# A nanobody against ribosomal protein bS6

The target was small ribosomal subunit protein bS6: MNNFYEKVVLLLPTLTEEEVQEAVKKISSLIVENGGEILKVDNWGKKKLAYKLNRQTMGYYVLFLFKAPALSIKKMEEFYKVYDPVFKFMVFKLTKHQIAALPPEIKGIPVEPSEIASQG

The starting nanobody, numbered sequentially along its chain, was: QVQLVESGGGMVQPGGSLRLSCAASGFTFSNYFMSWVRRAPGKGPEWVSTISAVVGVTSYADSVKGRFTISRDNAKNTLYLQMNSLKPEDTALYYCATVDPFFLRRPQHWGQGTQVTVSS

In silico complex, binder last:
């Protein structure tokens, strides 16, 4: 059974826009390749870090909401250790209460039956 | 200029409820994790709860789990803490704080706090 996760990834602030998009695509592909499904990607952009980290004062923040098998999380973490654009990441597992509180459109639950009934 | 203004504190009997609010201004509220931190008389700061920026993933200290509910309204730039089944040990000055997801234990900006007192 898949768990729900929220992942925050910190990319190098020196990446070009093209390099950022490639990194997001690679991280997304890794999630899918390991049996996951991406629910939302929220690109916060370049922001000042609260404190210096690995000699950086800035970072490019990207937030992923996804479902995945628990074992896939460790595999993805091992990849990030050697993937240069990512210099930090955090993964949070959602509890049942947190999942229940998510907006229905994120969970894929229909919000209006009449709109669904109009499909062919 | 970052501003965080807490309100909703007061005196209540054990078992009572309060709802704290925190009005935020001067920054992009939806790009920050937010926390409630409390400081009881004669003690250091104690983390209470954290909520993620957009999806609303929540976490709680064991001492408040099941009794307190953190929420946010990004359209109103407001953070909330619903406190139920209050106990005398919940007596503290409650602060609203911004938090970087990579430095969850080190809040970045703080409000002035709102006092909660639980006594018979």
């Amino acid at each position: 059974m898949n768990n729900f996760y929220e992942k925050v990834v910190l990319l190098l602030p020196t990446l070009t826009e093209e390099e950022v998009q490639e990194a997001v695509k690679k991280i997304s592909s890794l999630i899918v390749e390991n049996g996951g499904e991406i629910l939302k990607v929220d690109n916060w952009g370049k922001k000042k870090l609260a404190y210096k980290l690995n000699r950086q004062t800035m970072g490019y923040y990207v937030l992923f909401l996804f479902k995945a098998p628990a074992l896939s999380i460790k595999k993805m973490e091992e990849f990030y250790k050697v993937y240069d654009p990512v210099f930090k990441f955090m993964v949070f597992k959602l509890t049942k209460h947190q999942i229940a509180a998510l907006p229905p459109e994120i969970k894929g639950i229909p919000v209006e039956p009449s709109e669904i009934a109009s499909q062919g | 200029q970052v501003q965080l203004v807490e309100s909703g504190g007061g005196m209540v009997q054990p078992g009572g409820s309060l709802r704290l609010s925190c009005a935020a201004s001067g920054f992009t509220f939806s790009n920050y994790f937010m926390s409630w931190v409390r400081r009881a008389p004669g003690k250091g700061p104690e983390w209470v709860s954290t909520i993620s920026a957009v999806v609303g993933v929540t976490s709680y200290a064991d001492s408040v789990k099941g009794r307190f509910t953190i929420s946010r309204d990004n359209a109103k730039n407001t953070l909330y803490l619903q406190m139920n089944s209050l106990k005398p040990e919940d007596t503290a000055l409650y602060y609203c704080a911004t938090v970087d997801p990579f430095f969850l234990r080190r809040p970045q900006h703080w409000g002035q706090g709102t006092q909660v007192t639980v006594s018979s």

All structures were computed, and binding changes reflect a model's assessment of each interface, not measurements.

## CDR contacts with the target's strands and helix

Round 1 changed V to K at position 57, in CDR2, and brought a large predicted loss. The valine had rested against target E6, L94 and Q98, whereas the lysine variant could not be placed reliably on the target. A long, charged side chain probably suited this partly nonpolar spot poorly, despite the nearby glutamate. The starting sequence remained the working design.

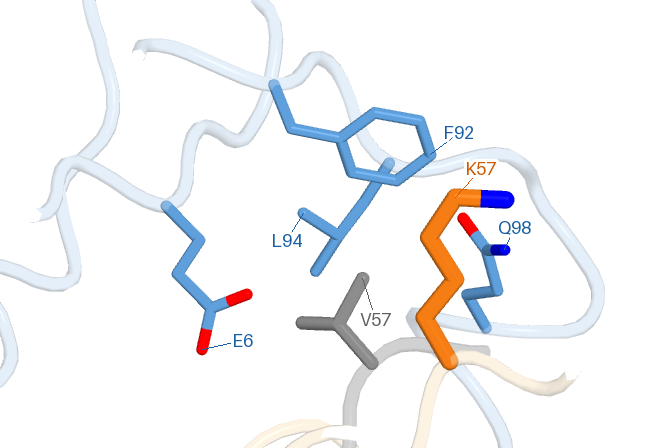
V to K at position 57 beside target E6, F92, L94 and Q98, with the old side chain gray, the new one orange and target residues blue. These views use one predicted model apiece and draw its polar contacts as dashes; the text follows the consensus of the predictions, so the two can differ.

In round 2, L to W at position 104 in CDR3 came out behind in the prediction. The leucine had leaned on F92, in a target strand, and with tryptophan no dependable arrangement emerged. The broad, rigid indole may have been a poor substitute for leucine's shape.

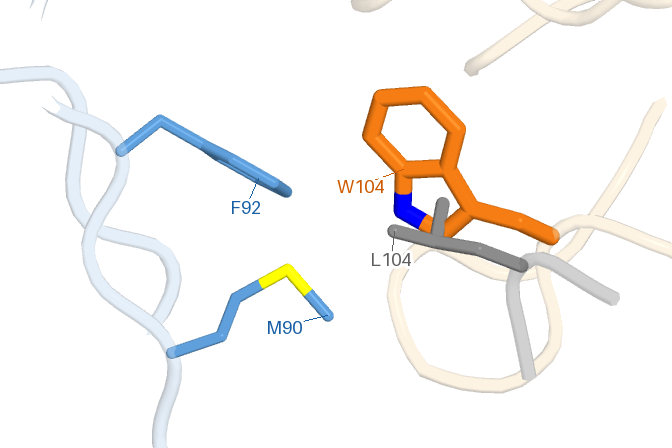
L to W at position 104, with target M90 and F92.

Round 3 tried N to V at position 31, in CDR1, and computed binding fell steeply. The asparagine had lain against target W44 while its backbone hydrogen-bonded to target K47. The variant had no convincing placement. Valine branches right beside the backbone, which might have disturbed the geometry of that bond.

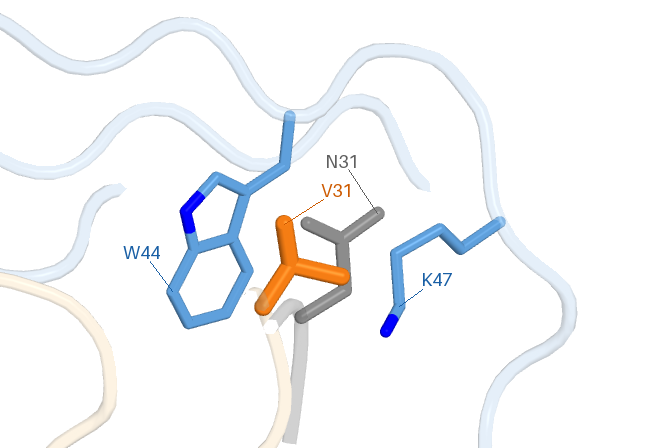
N to V at position 31, laid onto the earlier pose, with target W44 and K47.

Round 4 combined N to M at position 31 with F to S at position 102, and the pair was predicted to bind far worse. Binder F102, in CDR3, had nestled among target V8, L10, Y61, K88, F89 and M90, a largely hydrophobic patch that a small, polar serine could hardly cover. That was a plausible cause, but the variant's position was uncertain and the residue against target W44 had changed too, so neither edit could be blamed alone.

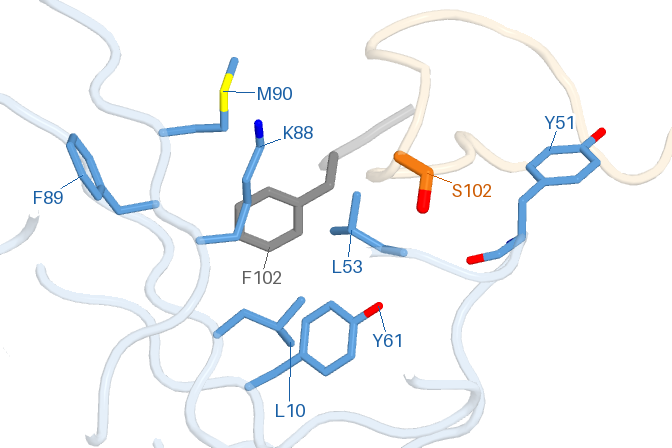
F to S at position 102, laid onto the earlier pose, near target L10, Y61, K88, F89 and M90.

## The far end of CDR3

With Q to W at position 108, round 5 produced a predicted loss. The glutamine had sat against A50 in a target loop. Tryptophan offered more surface, yet the model found no trustworthy complex, perhaps because the loop offered little shelter for so large a ring.

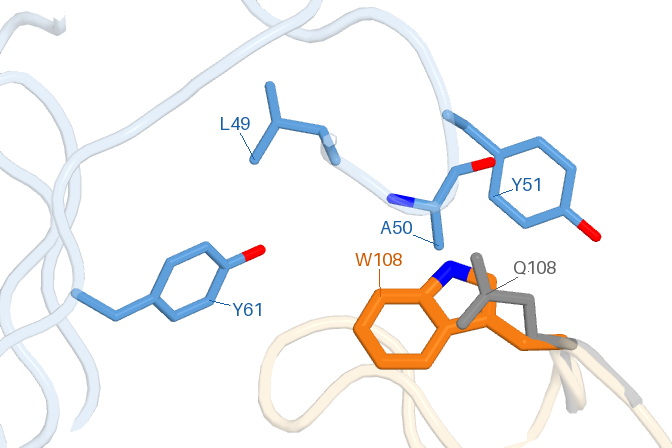
Q to W at position 108, laid onto the earlier pose, with target L49, A50, Y51 and Y61.

Round 6 changed P to H at position 107, and computed binding went down. The proline had only grazed target Y51, and the histidine variant's placement was unresolved. So faint a contact explained little, though proline's restricted backbone may have helped shape CDR3.

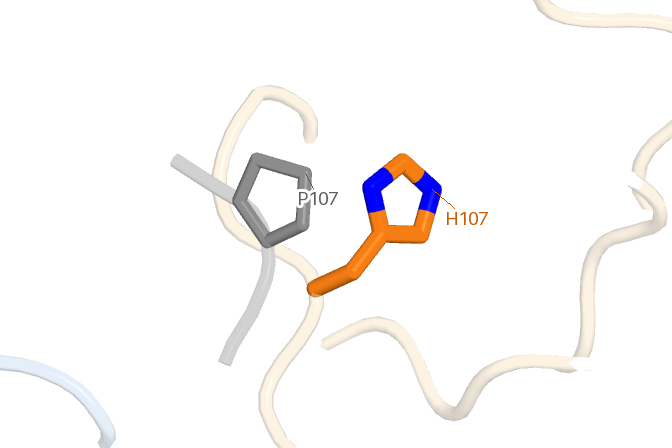
P to H at position 107, with no target residue close enough to be drawn.

In round 7, L to V at position 104 was predicted to bind worse. No reliable complex remained to show whether the shorter side chain still reached target F92. With both a larger and a smaller hydrophobic residue falling behind, leucine's particular reach and shape seemed to matter.

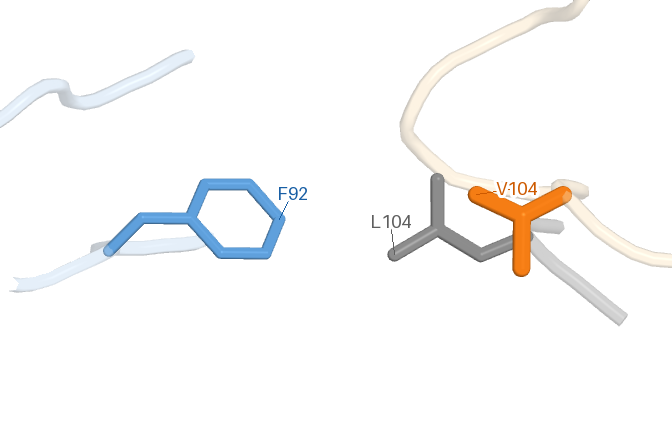
L to V at position 104, with target F92.

## CDR2 around target E6, F92 and Q98

Round 8 changed V to A at position 55, which came out ahead in the prediction and entered the working design. The valine had touched target L65 and L102. Alanine kept L65, gave up L102 and settled against target E6, forming a backbone hydrogen bond to it. Elsewhere, binder Y32 met target K47 and binder V54 met target L63, while binder V57 left E6. The smaller side chain probably let the CDR2 backbone approach the glutamate more closely.

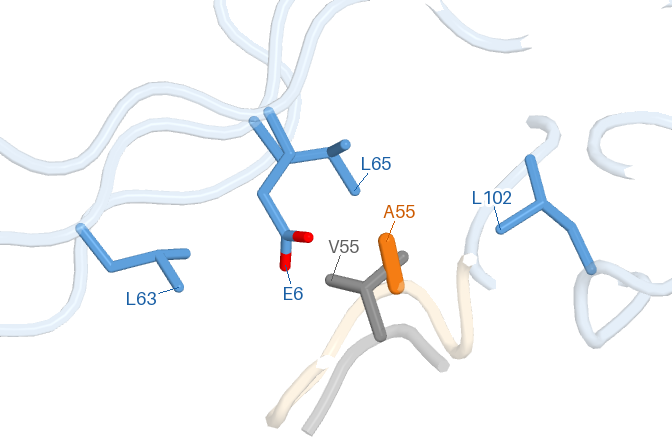
V to A at position 55, with target E6, L63, L65 and L102.

Round 9 paired T to F at position 58 with P to I at position 101, for a predicted loss, and neither was kept. Phenylalanine lay against target Q98, which threonine had only brushed. In CDR3, isoleucine retained proline's contact with target V8 and added target F92. These fuller contacts did not explain the loss. Removing proline might have loosened the loop, but the effects of the two edits could not be separated.

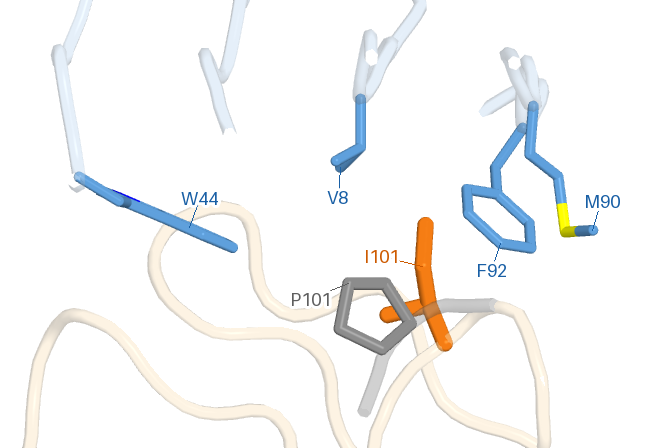
P to I at position 101, with target V8, W44, M90 and F92.

Round 10 tried T to I at position 58; computed binding went up, and the edit was kept. In place of threonine's glancing contact with target Q98, isoleucine pressed against target F92, a natural pairing of an aliphatic side chain with an aromatic ring. The nanobody also shifted. Its F33 and V54 gained contact with target E6, and its V57 exchanged packing against Q98 for a backbone hydrogen bond. The gain may have owed as much to this reseating as to the new hydrophobic contact.

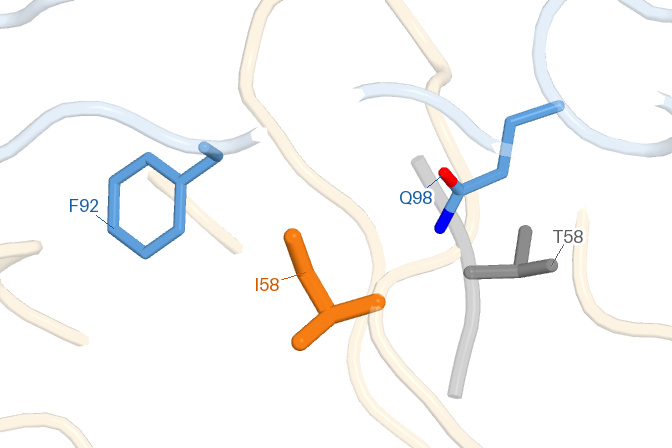
T to I at position 58, with the old binder laid onto the new pose, beside target F92 and Q98.

In round 11, V to K at position 54 came out far behind in the prediction. The valine had been tucked against target E6, L63 and L65, and with lysine the model could not settle on a complex. Burying a charge beside the leucines probably cost more than the glutamate could repay. As at position 57, being near E6 was not enough to favor lysine.

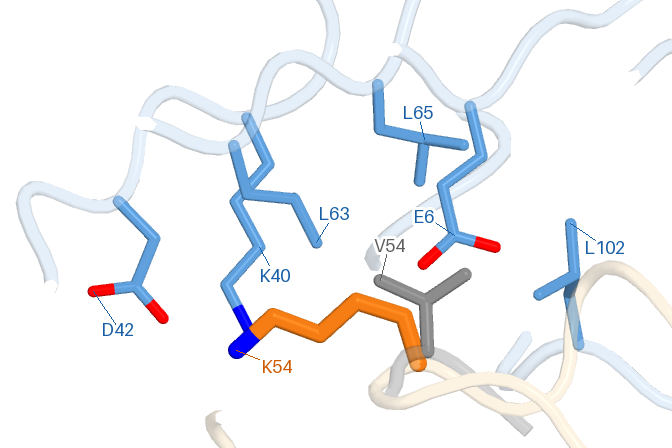
V to K at position 54, laid onto the earlier pose, with target E6, K40, D42, L63, L65 and L102.

Round 12 changed I to K at position 58 and gave a predicted loss. Lysine lost the contact with target F92 and merely skimmed target Q98. Binder F33 and V54 no longer rested on target E6, and binder V57 lost its hydrogen bond to Q98. Binder A55 gained packing and a backbone bond with E6, plus contact with target L94, apparently without making up the difference. This undoing of round 10's contacts suggested that isoleucine helped hold the shifted arrangement, and it stayed in the working design.

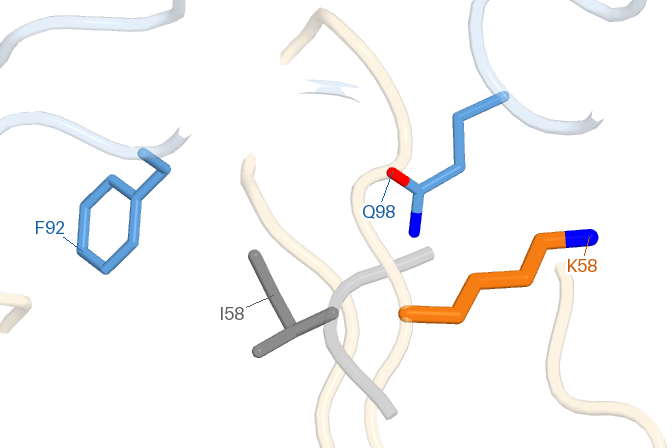
I to K at position 58, with target F92 and Q98.

## The loops around target W44, K47 and Y61

With N to H at position 31, round 13 delivered a predicted gain, and histidine was carried forward. It preserved both the contact with target W44 and the backbone bond to target K47, but dropped a hydrogen bond that asparagine had by then made to W44. The contacts alone did not account for the gain. Histidine's flat ring may have lain better against the indole, and, like asparagine but unlike valine, it has no branch next to the backbone.

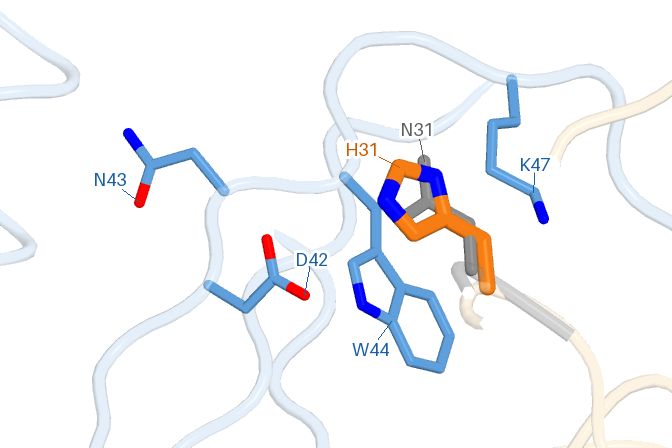
N to H at position 31, with target D42, N43, W44 and K47.

Round 14 changed F to L at position 102, and the variant was predicted to bind worse. Leucine still reached target L10, Y61, K88, F89 and M90, but no longer V8, and binder V54 lost touch with target L63. Hydrophobicity alone seemed insufficient here, with the larger phenyl ring probably filling the site more completely.

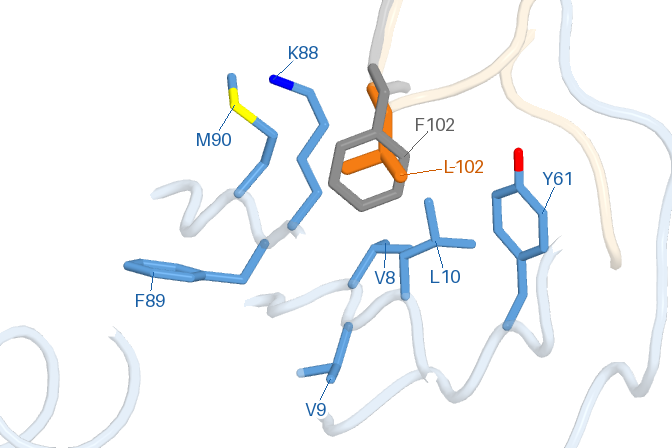
F to L at position 102, with target V8, V9, L10, Y61, K88, F89 and M90.

Round 15 made two edits, G to H at position 56 and F to Y at position 102, and computed binding dropped sharply. The CDR2 glycine had made only light contact with target L94 and Q98, while the phenylalanine had occupied the hydrophobic patch. The variant could not be positioned with any certainty. Histidine might have strained a turn that relied on glycine's flexibility, or tyrosine's hydroxyl might have been awkward to bury, but neither edit was tested alone.

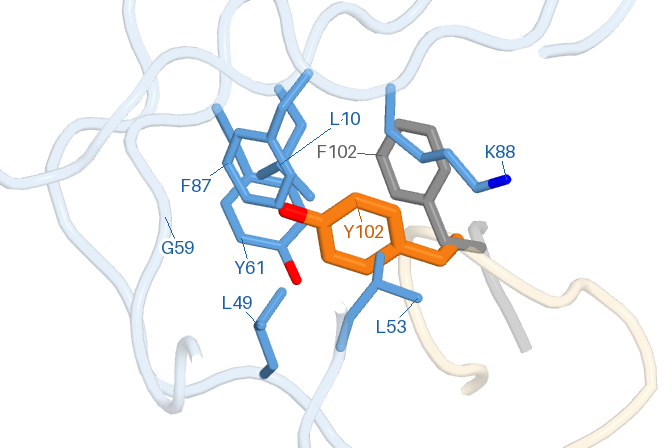
F to Y at position 102, laid onto the earlier pose, near target L10, L49, L53, Y61 and K88.

In round 16, Y to W at position 32 together with R to K at position 105 came out ahead in the prediction, and both joined the working design. In CDR1, tryptophan lay against target K47, which tyrosine by then scarcely reached; a broad indole suits lysine's long chain and positive charge. Position 105, in CDR3, had no persistent target contact with either side chain, and binder F33 lost a contact with target V8. The tryptophan offered the more visible explanation, but the gain could be assigned only to the pair.

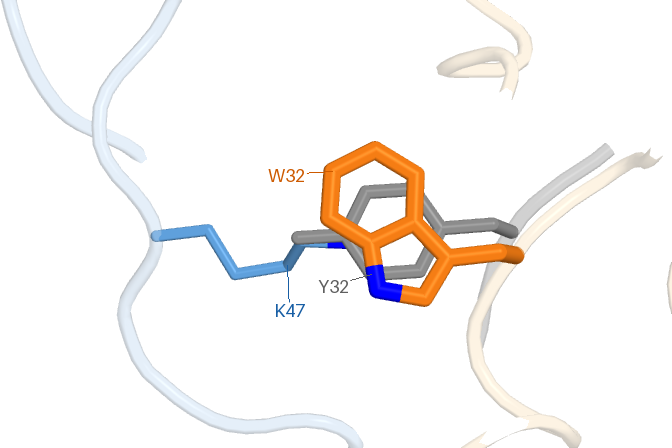
Y to W at position 32, with target K47.

Round 17 tried A to V at position 53, in CDR2, and resulted in a predicted loss, so alanine stayed. Valine made the same backbone bond to target E6 and also touched target W44. Around it, however, binder F33 lost E6 and binder V54 lost target L63, although binder R106 picked up target A50. The added bulk may have nudged its neighbors off their partners.

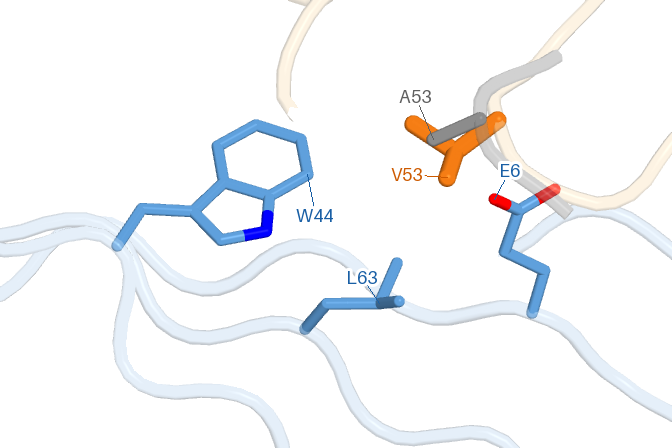
A to V at position 53, with target E6, W44 and L63.

## The interface as a whole

The best design was the working design from round 16, which was predicted to bind far better than the start. It carried N to H at position 31, Y to W at 32, V to A at 55, T to I at 58 and R to K at 105.

Its sequence was: QVQLVESGGGMVQPGGSLRLSCAASGFTFSHWFMSWVRRAPGKGPEWVSTISAVAGVISYADSVKGRFTISRDNAKNTLYLQMNSLKPEDTALYYCATVDPFFLKRPQHWGQGTQVTVSS

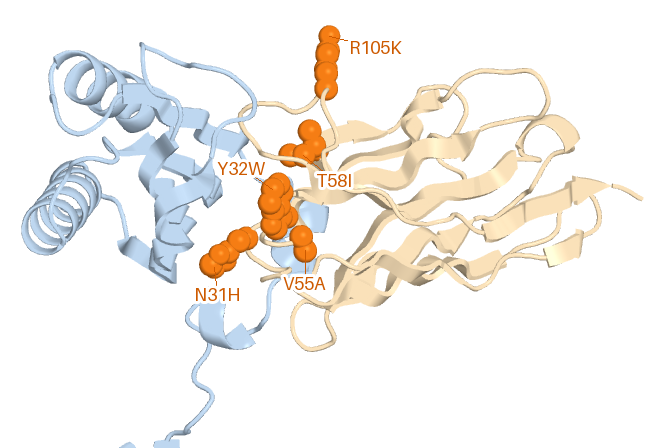
The whole final complex, with the target pale blue, the binder pale orange and side chains that differ from the start as orange spheres.

The predictions favored a binder that covered the hydrophobic face of the target's strands with closely fitted side chains. In CDR3, that meant phenylalanine at 102 against target V8, L10, Y61, K88, F89 and M90. Beside it, binder P101 met target V8 and W44, binder D100 hydrogen-bonded to target Y61, and binder F103 covered the target loop at L49, A50, Y51 and L53, although positions 100 and 103 were never varied. In CDR1, the favored design set flat rings against the target: histidine at 31 on W44 and, with the caveat of a paired edit, tryptophan at 32 on K47.

In CDR2, the predictions preferred small alanines at 53 and 55 and aliphatic residues at 54, 57 and 58. That combination accompanied hydrogen bonds from binder S52 and the backbone of 53 and 54 to target E6, a backbone bond from 57 to target Q98, and contact of binder I58 and F33 with target F92.

The edits to avoid, as computed, were lysine at 54, 57 or 58, valine at 31 or 53, and leucine at 102. Toward the end of CDR3, tryptophan or valine at 104, histidine at 107 and tryptophan at 108 also fell behind. Extra bulk or extra contacts alone were a poor guide: the predictions tended to favor side chains that fitted their own site while leaving their neighbors well seated.